A binder approaching this surface of a bacterial RpiB/LacA/LacB family sugar-phosphate isomerase faced a problem of mixed chemistry. A strand offered acidic side chains and exposed backbone, a neighboring helix carried basic groups, and nonpolar patches lay between and beside them. Covering those patches meant displacing water near charges that would then need other partners.

The target sequence was: MIIAIGNDHHGFEQKRIIKEQLQLPHYTIEWLDAGSFSTERVDYPSYGIAVARALCKGQAQYGILLCGTGVGMAIVTNRFKGIYAALAWNEELAQKSKEDDNANILVIPSDYVTNEQVVSMITAWLSAPFKGGRYQDRITMIDKLGGAE

The starting binder, a 124-residue nanobody, was: QVQLVESVGGLVQPGDSLRLSCAASGPDIPLPMMAWFRQVPGKEREFVSHISGDLKTKYADSVEGRFTISRDSAKRTVYLQMNTLAPEDTAAYYCAAAEFERKTAGPPEYYDSWGQGTLVTVSS

In silico complex, binder last:
């Protein structure tokens, strides 16, 4: 399983925790790490763009983004066709984002999620199946948005 | 697409120094890995050096101690300072960049973008 991951300075420590502690039964995780690699202030859009591009190119199956509120990361990544980025601040929301919306990027608001929660949120998201059926019909409606009207 | 442009190389004498630069343009994304490779005509492209986003460096044995890689992340530019040049260093030098840090970053296939190359000739 190949996962692209990126962070701004708010999410630096939680990225380290995720990479050290995340384990999935029957999978070896390969990380594509866009950075950042310090706690120094950075411009978050670059890291969101890098992760979204990895999914669009087929280099990674899933993406994880960590920043303060997560709102900007969700905005920038959802501008890419085929990206369904979910902003989630607990395990239930992370799980439902996959089940209901087929989220392929999880955005974690690091200022609002504890270090203890972050691995369980990702595990719930990645372990959850997409429901399909009616939920796919809604994704298809979203996919038909061709641009500004 | 990320585009890489190397500085002009040159013709130098044995023992001379030369500094190459390579600047990235295109999408505003980070470039966690930047590297230099070189190729002598008729031979395979060989690794020279790479530098990570956290500034860790690695060198091929044939250049270690003589060459120094560095970077300016704000300008998305990588440099190669080549000291004590010898005729064996004559080659086309290529800049390379990767959009992600990987566990292993030596193979050329891990780099997403390549420069056109610049010729460095060391007189015999």
């Amino acid at each position: 399983m190949i996962i692209a991951i990126g962070n701004d300075h708010h999410g630096f420590e939680q990225k380290r925790i995720i990479k050290e502690q995340l384990q999935l039964p029957h999978y070896t995780i390969e990380w594509l790490d866009a950075g950042s690699f310090s706690t120094e202030r950075v411009d978050y859009p670059s890291y969101g763009i890098a992760v979204a591009r990895a999914l669009c190119k087929g280099q990674a199956q899933y993406g994880i983004l960590l920043c303060g509120t997560g709102v900007g990361m969700a905005i920038v990544t959802n501008r890419f066709k085929g990206i369904y980025a979910a902003l989630a601040w607990n395990e239930e929301l992370a799980q439902k984002s996959k089940e209901d919306d087929n989220a392929n990027i999880l955005v974690i608001p690091s200022d609002y999620v504890t270090n203890e929660q972050v691995v369980s949120m990702i595990t719930a998201w990645l372990s959850a199946p997409f429901k399909g059926g009616r939920y796919q019909d809604r994704i298809t409606m979203i996919d038909k948005l061709g641009g500004a009207e | 697409q990320v585009q890489l442009v190397e500085s002009v190389g040159g013709l130098v004498q044995p023992g001379d120094s030369l500094r190459l630069s390579c600047a990235a343009s295109g999408p505003d994304i980070p470039l966690p890995m930047m590297a230099w490779f070189r190729q002598v005509p008729g031979k395979e492209r060989e690794f020279v050096s790479h530098i990570s986003g956290d500034l860790k460096t690695k060198y091929a044995d044939s250049v270690e101690g003589r060459f120094t890689i560095s970077r300016d992340s704000a300008k998305r530019t990588v440099y190669l300072q080549m000291n004590t040049l010898a005729p064996e260093d004559t080659a086309a030098y290529y800049c390379a960049a990767a959009e992600f840090e990987r566990k292993t970053a030596g193979p050329p296939e891990y780099y997403d973008s390549w420069g056109q190359g610049t010729l460095v000739t060391v007189s015999s």

Residues were numbered sequentially along each chain, without an antibody numbering scheme. All structures and outcomes described here were computed, with designs judged at the modelled interface, and none was measured.

In the starting model, the binder's CDR1 lay against the target's helix, and CDR2 touched the target's loop residue Phe37. CDR3 spanned strand and helix, with Phe100 on a largely nonpolar patch and charged residues on either side. Each trial was compared with the baseline, the best design up to that point.

The first trial combined D28E+D54Q, which our model estimated did not change binding. In CDR1, Asp28 had formed a hydrogen bond to the target's Ser46 through its backbone, and Glu28 kept it, as expected of a bond that does not use the side chain. In CDR2, Gln54 rested on the target's Phe37 as Asp54 had, and added a hydrogen bond to that residue's backbone. The pair brought no net advantage and was not kept.

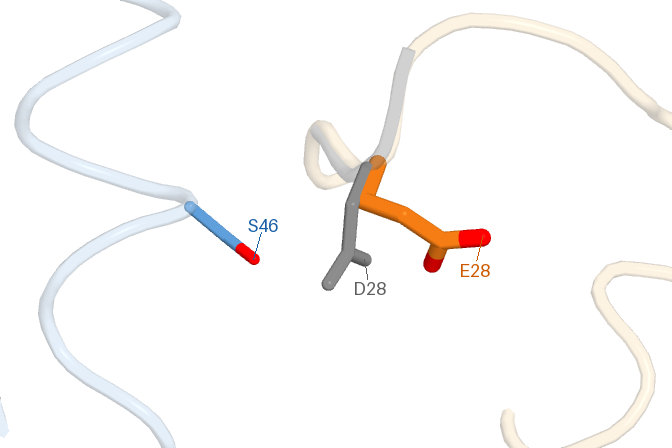
The D28E mutation beside the target's Ser46, with the old side chain gray, the new one orange and target residues blue. Here and below, any dashes link polar atoms that lie close in one sampled model; a bond that most other predictions lack is treated as absent in the text.

With A98Y, the binder was predicted to be looser than the baseline. Ala98, at the start of CDR3, had made no consistent contact with the target, and the tyrosine variant could not be placed reliably. The bulky ring may have disturbed the base of the loop, although no contacts were available to test that idea. Alanine stayed.

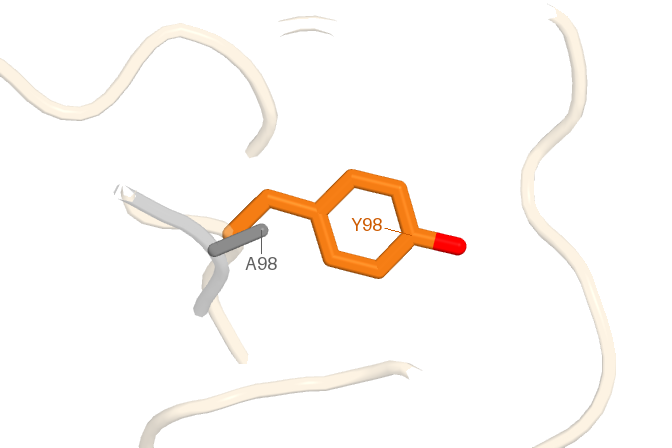
The A98Y mutation, with no target residue near enough to be drawn.

The D54N variant was modelled to be as good a binder as the baseline. Asparagine preserved the size of aspartate while removing its charge, and it only grazed the target's Phe37. Elsewhere, the binder's Asp112 lost a hydrogen bond to the target's Gln59. Neither that bond nor the charge at position 54 seemed essential, and the baseline stood.

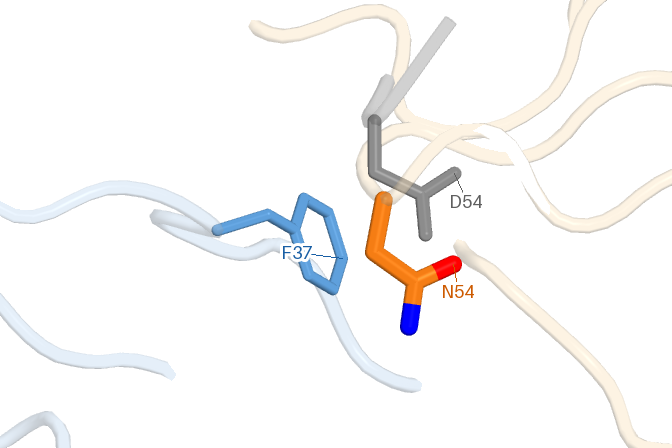
The D54N mutation beside the target's Phe37.

For I29S+F100E, predicted affinity decreased. In CDR1, Ile29 had leaned on the target's Ile49 and Arg53, while Phe100 had covered the target's Leu32, Asp33, Ala34, Ala50 and Ala54. The variant had no dependable pose. Both mutations replaced a hydrophobic side chain with a polar one, and burying a carboxylate near the target's Asp33 would plausibly be costly, but the trial could not divide the blame. Both were discarded.

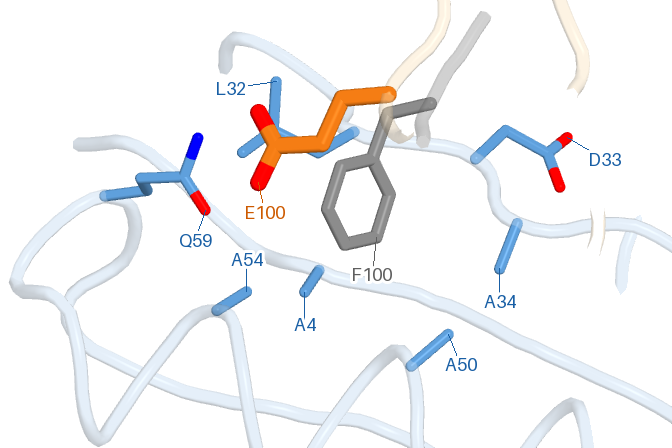
F100E, with the variant overlaid on the earlier pose, among target residues including Leu32, Asp33, Ala34, Ala50 and Ala54.

Our model estimated that D54W left binding unchanged. The indole kept the contact with the target's Phe37 and reached its Phe12 as well. However, the salt bridge from the binder's Glu99 to the target's Lys57 disappeared, as did the bond from the binder's Asp112 to the target's Gln59. Extra aromatic contact may have been offset by these losses, or may simply have counted for little. Aspartate remained.

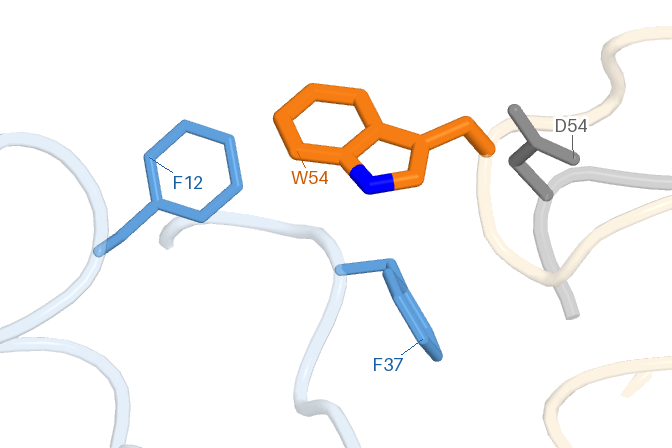
The D54W mutation with the target's Phe12 and Phe37.

G53P+F100L gave a binder predicted to be tighter than the baseline. In CDR2, Gly53 had scarcely reached the target's Phe37, whereas Pro53 settled against it. Leu100 retained the target's Leu32 and Ala34 but covered less of the patch than phenylalanine had. The binder's Pro32 also left the target's Ala34, its Glu99 lost the target's Lys57, and its Glu101 no longer crowded the like charge of the target's Asp33. Proline offers an aromatic ring a rigid nonpolar face, which may have helped, but neither mutation was tested alone. Both entered the baseline.

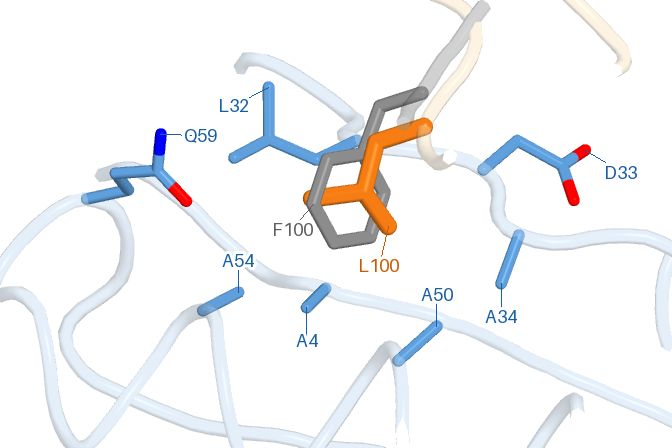
The F100L mutation among target residues including Leu32, Asp33, Ala34, Ala50 and Ala54.

The K56P variant was computed to be a far better binder than the baseline. Neither lysine nor proline at this CDR2 position made a lasting contact with the target. Elsewhere, the binder's Asp28 regained its backbone bond to the target's Ser46 and its Ile29 regained the target's Ile49, while its Asp54 came close to the target's negatively charged Asp33. These shifts did not readily explain so large a gain. Proline restricts backbone rotation and may have held CDR2 in a suitable shape. K56P was carried forward.

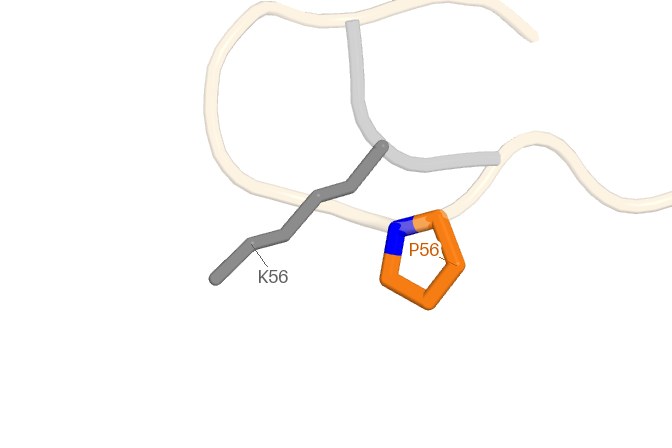
The K56P mutation, with no target residue near enough to be drawn.

With E101F, predicted affinity fell. In CDR3, Glu101 had formed a backbone-to-backbone hydrogen bond with the target's Asp33 and lain against its Phe37. Phenylalanine preserved both interactions and also pressed on Asp33. The binder's Ile29 picked up the target's Ala50, but its Asp54 withdrew from the target's Asp33 and Phe37. The ring may have crowded CDR2 while shielding the target's carboxylate from water. Glutamate was retained.

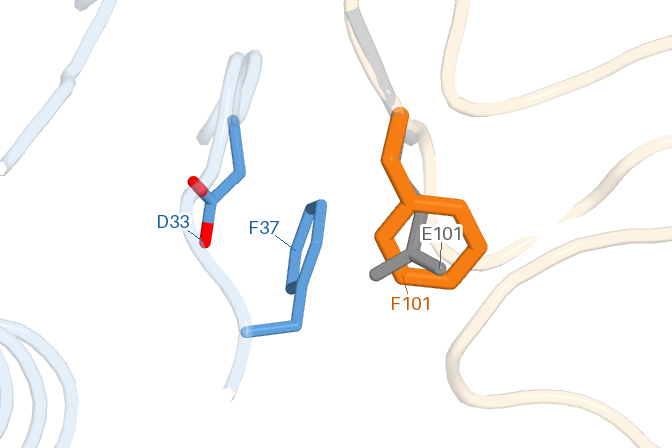
The E101F mutation with the target's Asp33 and Phe37.

Our model estimated that E101R greatly diminished binding. A positive side chain might have seemed a natural partner for the target's Asp33, yet Arg101 formed no salt bridge with it. The backbone bond survived, but the side chain left the target's Phe37 and approached its Lys19, another positive charge. Contacts from the binder's Ile29 to the target's Ile49 and from its Glu99 to the target's Lys57 were also absent. Repulsion and lost packing probably both contributed, and the mutation was dropped.

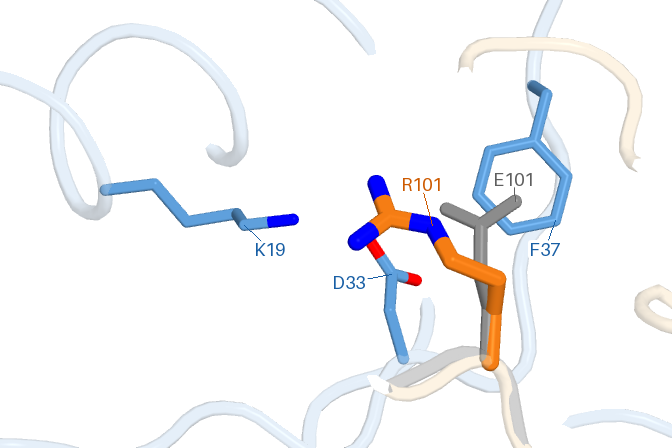
The E101R mutation with the target's Lys19, Asp33 and Phe37.

I29S alone gave a binder predicted to be looser than the baseline. Isoleucine had packed on the target's Ile49 and Arg53, while serine merely brushed Arg53. The binder's Glu99 gained the target's Ala50 and lacked the bridge to its Lys57. A small hydroxyl side chain was apparently a poor substitute for hydrocarbon along the helix. This suggested that serine could have contributed to the earlier I29S+F100E result, though the background differed. Isoleucine stayed.

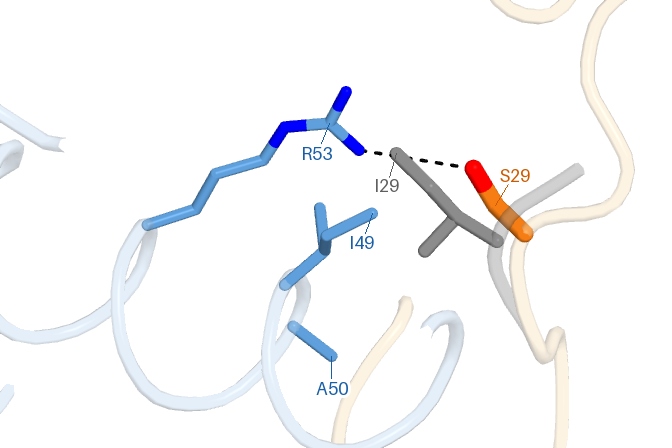
The I29S mutation with the target's Ile49, Ala50 and Arg53.

The E101Y variant was modelled to be a worse binder than the baseline. Like phenylalanine, tyrosine kept the backbone bond and lay on the target's Asp33 and Phe37, and again the binder's Asp54 lost its place beside them. The added hydroxyl did not rescue the ring, consistent with aromatic bulk fitting poorly here. Glutamate again remained.

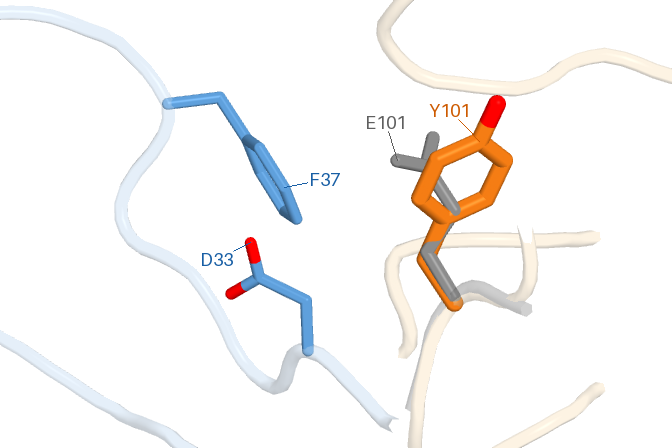
The E101Y mutation with the target's Asp33 and Phe37.

For P107K, predicted affinity increased. This CDR3 position had no stable contact with the target before or after. The binder's Glu99 gained packing on the target's Ala50 but lacked the bridge to Lys57, and CDR1 gave up its contacts with the target's Ile49 and, through Asp28, Ser46. The contacts did not account for the improvement. Releasing a proline constraint or adding positive charge to an acidic loop might have helped. P107K joined the baseline.

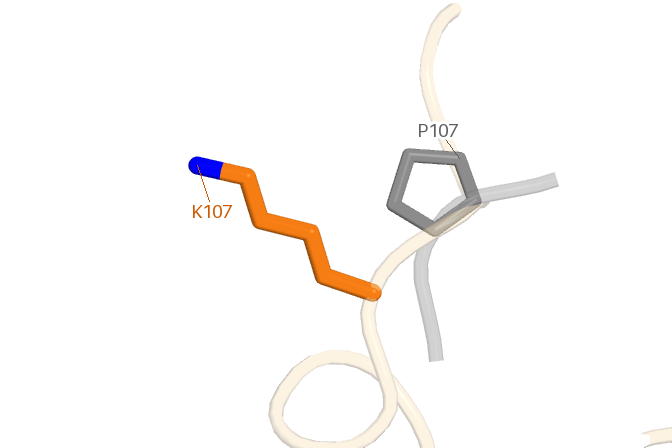
The P107K mutation, with no target residue near enough to be drawn.

Our model estimated that P30I diminished binding. In CDR1, Pro30 had fitted against the target's Ser46 and Tyr47, and isoleucine held only Tyr47. The binder's Glu99 lost the target's Ala50, although its Asp112 recovered the bond to the target's Gln59. Since both residues are nonpolar, proline's compact shape or backbone restraint probably made the difference. Proline was kept.

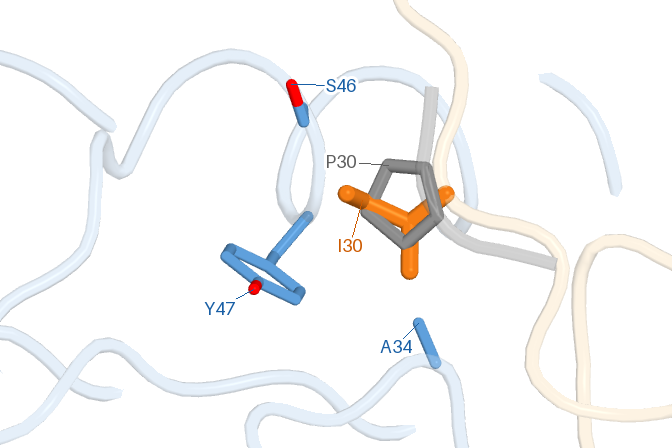
The P30I mutation with the target's Ala34, Ser46 and Tyr47.

With D54E, the binder was predicted to be on par with the baseline. Glutamate, like aspartate, packed on the target's Phe37 and sat near the negative charge of its Asp33. The extra methylene changed little, in keeping with the tolerance this position had already shown, and the baseline was unchanged.

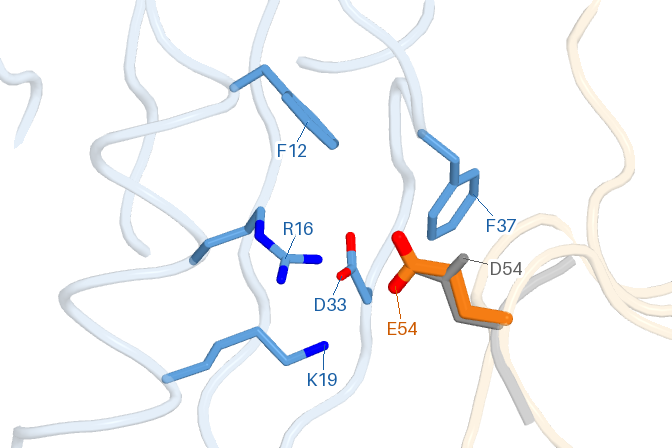
The D54E mutation with the target's Phe12, Arg16, Lys19, Asp33 and Phe37.

The R102Y variant was computed to be a worse binder than the baseline. In CDR3, Arg102 had lain across the target's Leu32 and formed a salt bridge with its Glu30. Tyrosine preserved the packing but offered Glu30 only a neutral hydrogen bond. The loss of charge pairing was the likely cause, and arginine was retained.

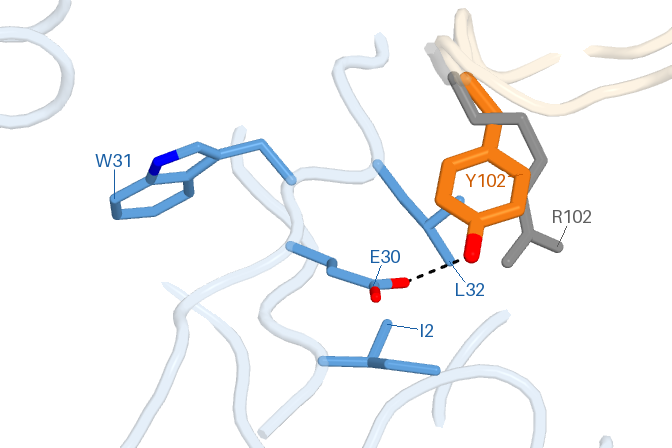
The R102Y mutation with the target's Ile2, Glu30, Trp31 and Leu32.

The best design overall carried G53P+K56P+F100L+P107K and was predicted to bind far better than the starting nanobody, with a confidently modelled interface.

Its sequence was: QVQLVESVGGLVQPGDSLRLSCAASGPDIPLPMMAWFRQVPGKEREFVSHISPDLPTKYADSVEGRFTISRDSAKRTVYLQMNTLAPEDTAAYYCAAAELERKTAGKPEYYDSWGQGTLVTVSS

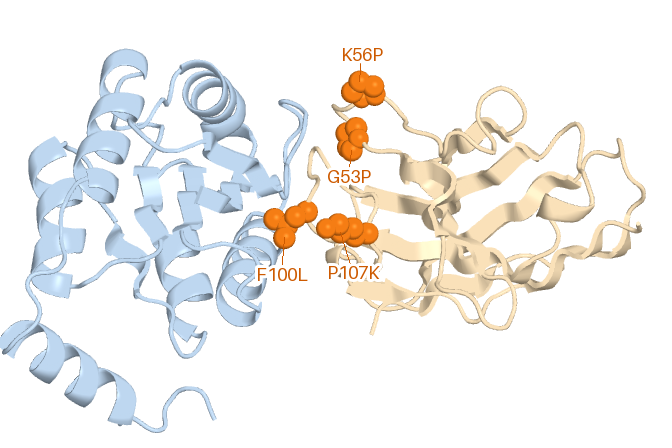
The final complex, with the target pale blue, the binder pale orange and side chains that differ from the start as orange spheres.

The predictions favored a binder whose CDR3 matched the target's strand residue by residue. That meant a nonpolar side chain at 100 over the target's Leu32 and Ala34, glutamate at 101 with its backbone bonded to the target's Asp33, and arginine at 102 paired with the target's Glu30. On the helix, the binder's acidic Glu99 and Asp112 met the target's Arg53 and Lys57, respectively, and its Pro30 fitted the target's Ser46 and Tyr47. The binder's Pro32 and Pro53 packed on the target's Phe37, beside a permissive position 54. Away from direct contact, the models preferred proline at 56 and lysine at 107.

The predictions disfavored aromatic rings at 101 and especially arginine there, despite the nearby acid, along with tyrosine at 98 or 102 and isoleucine at 30. They also favored isoleucine over serine at 29, although that residue was no longer among the final design's contacts.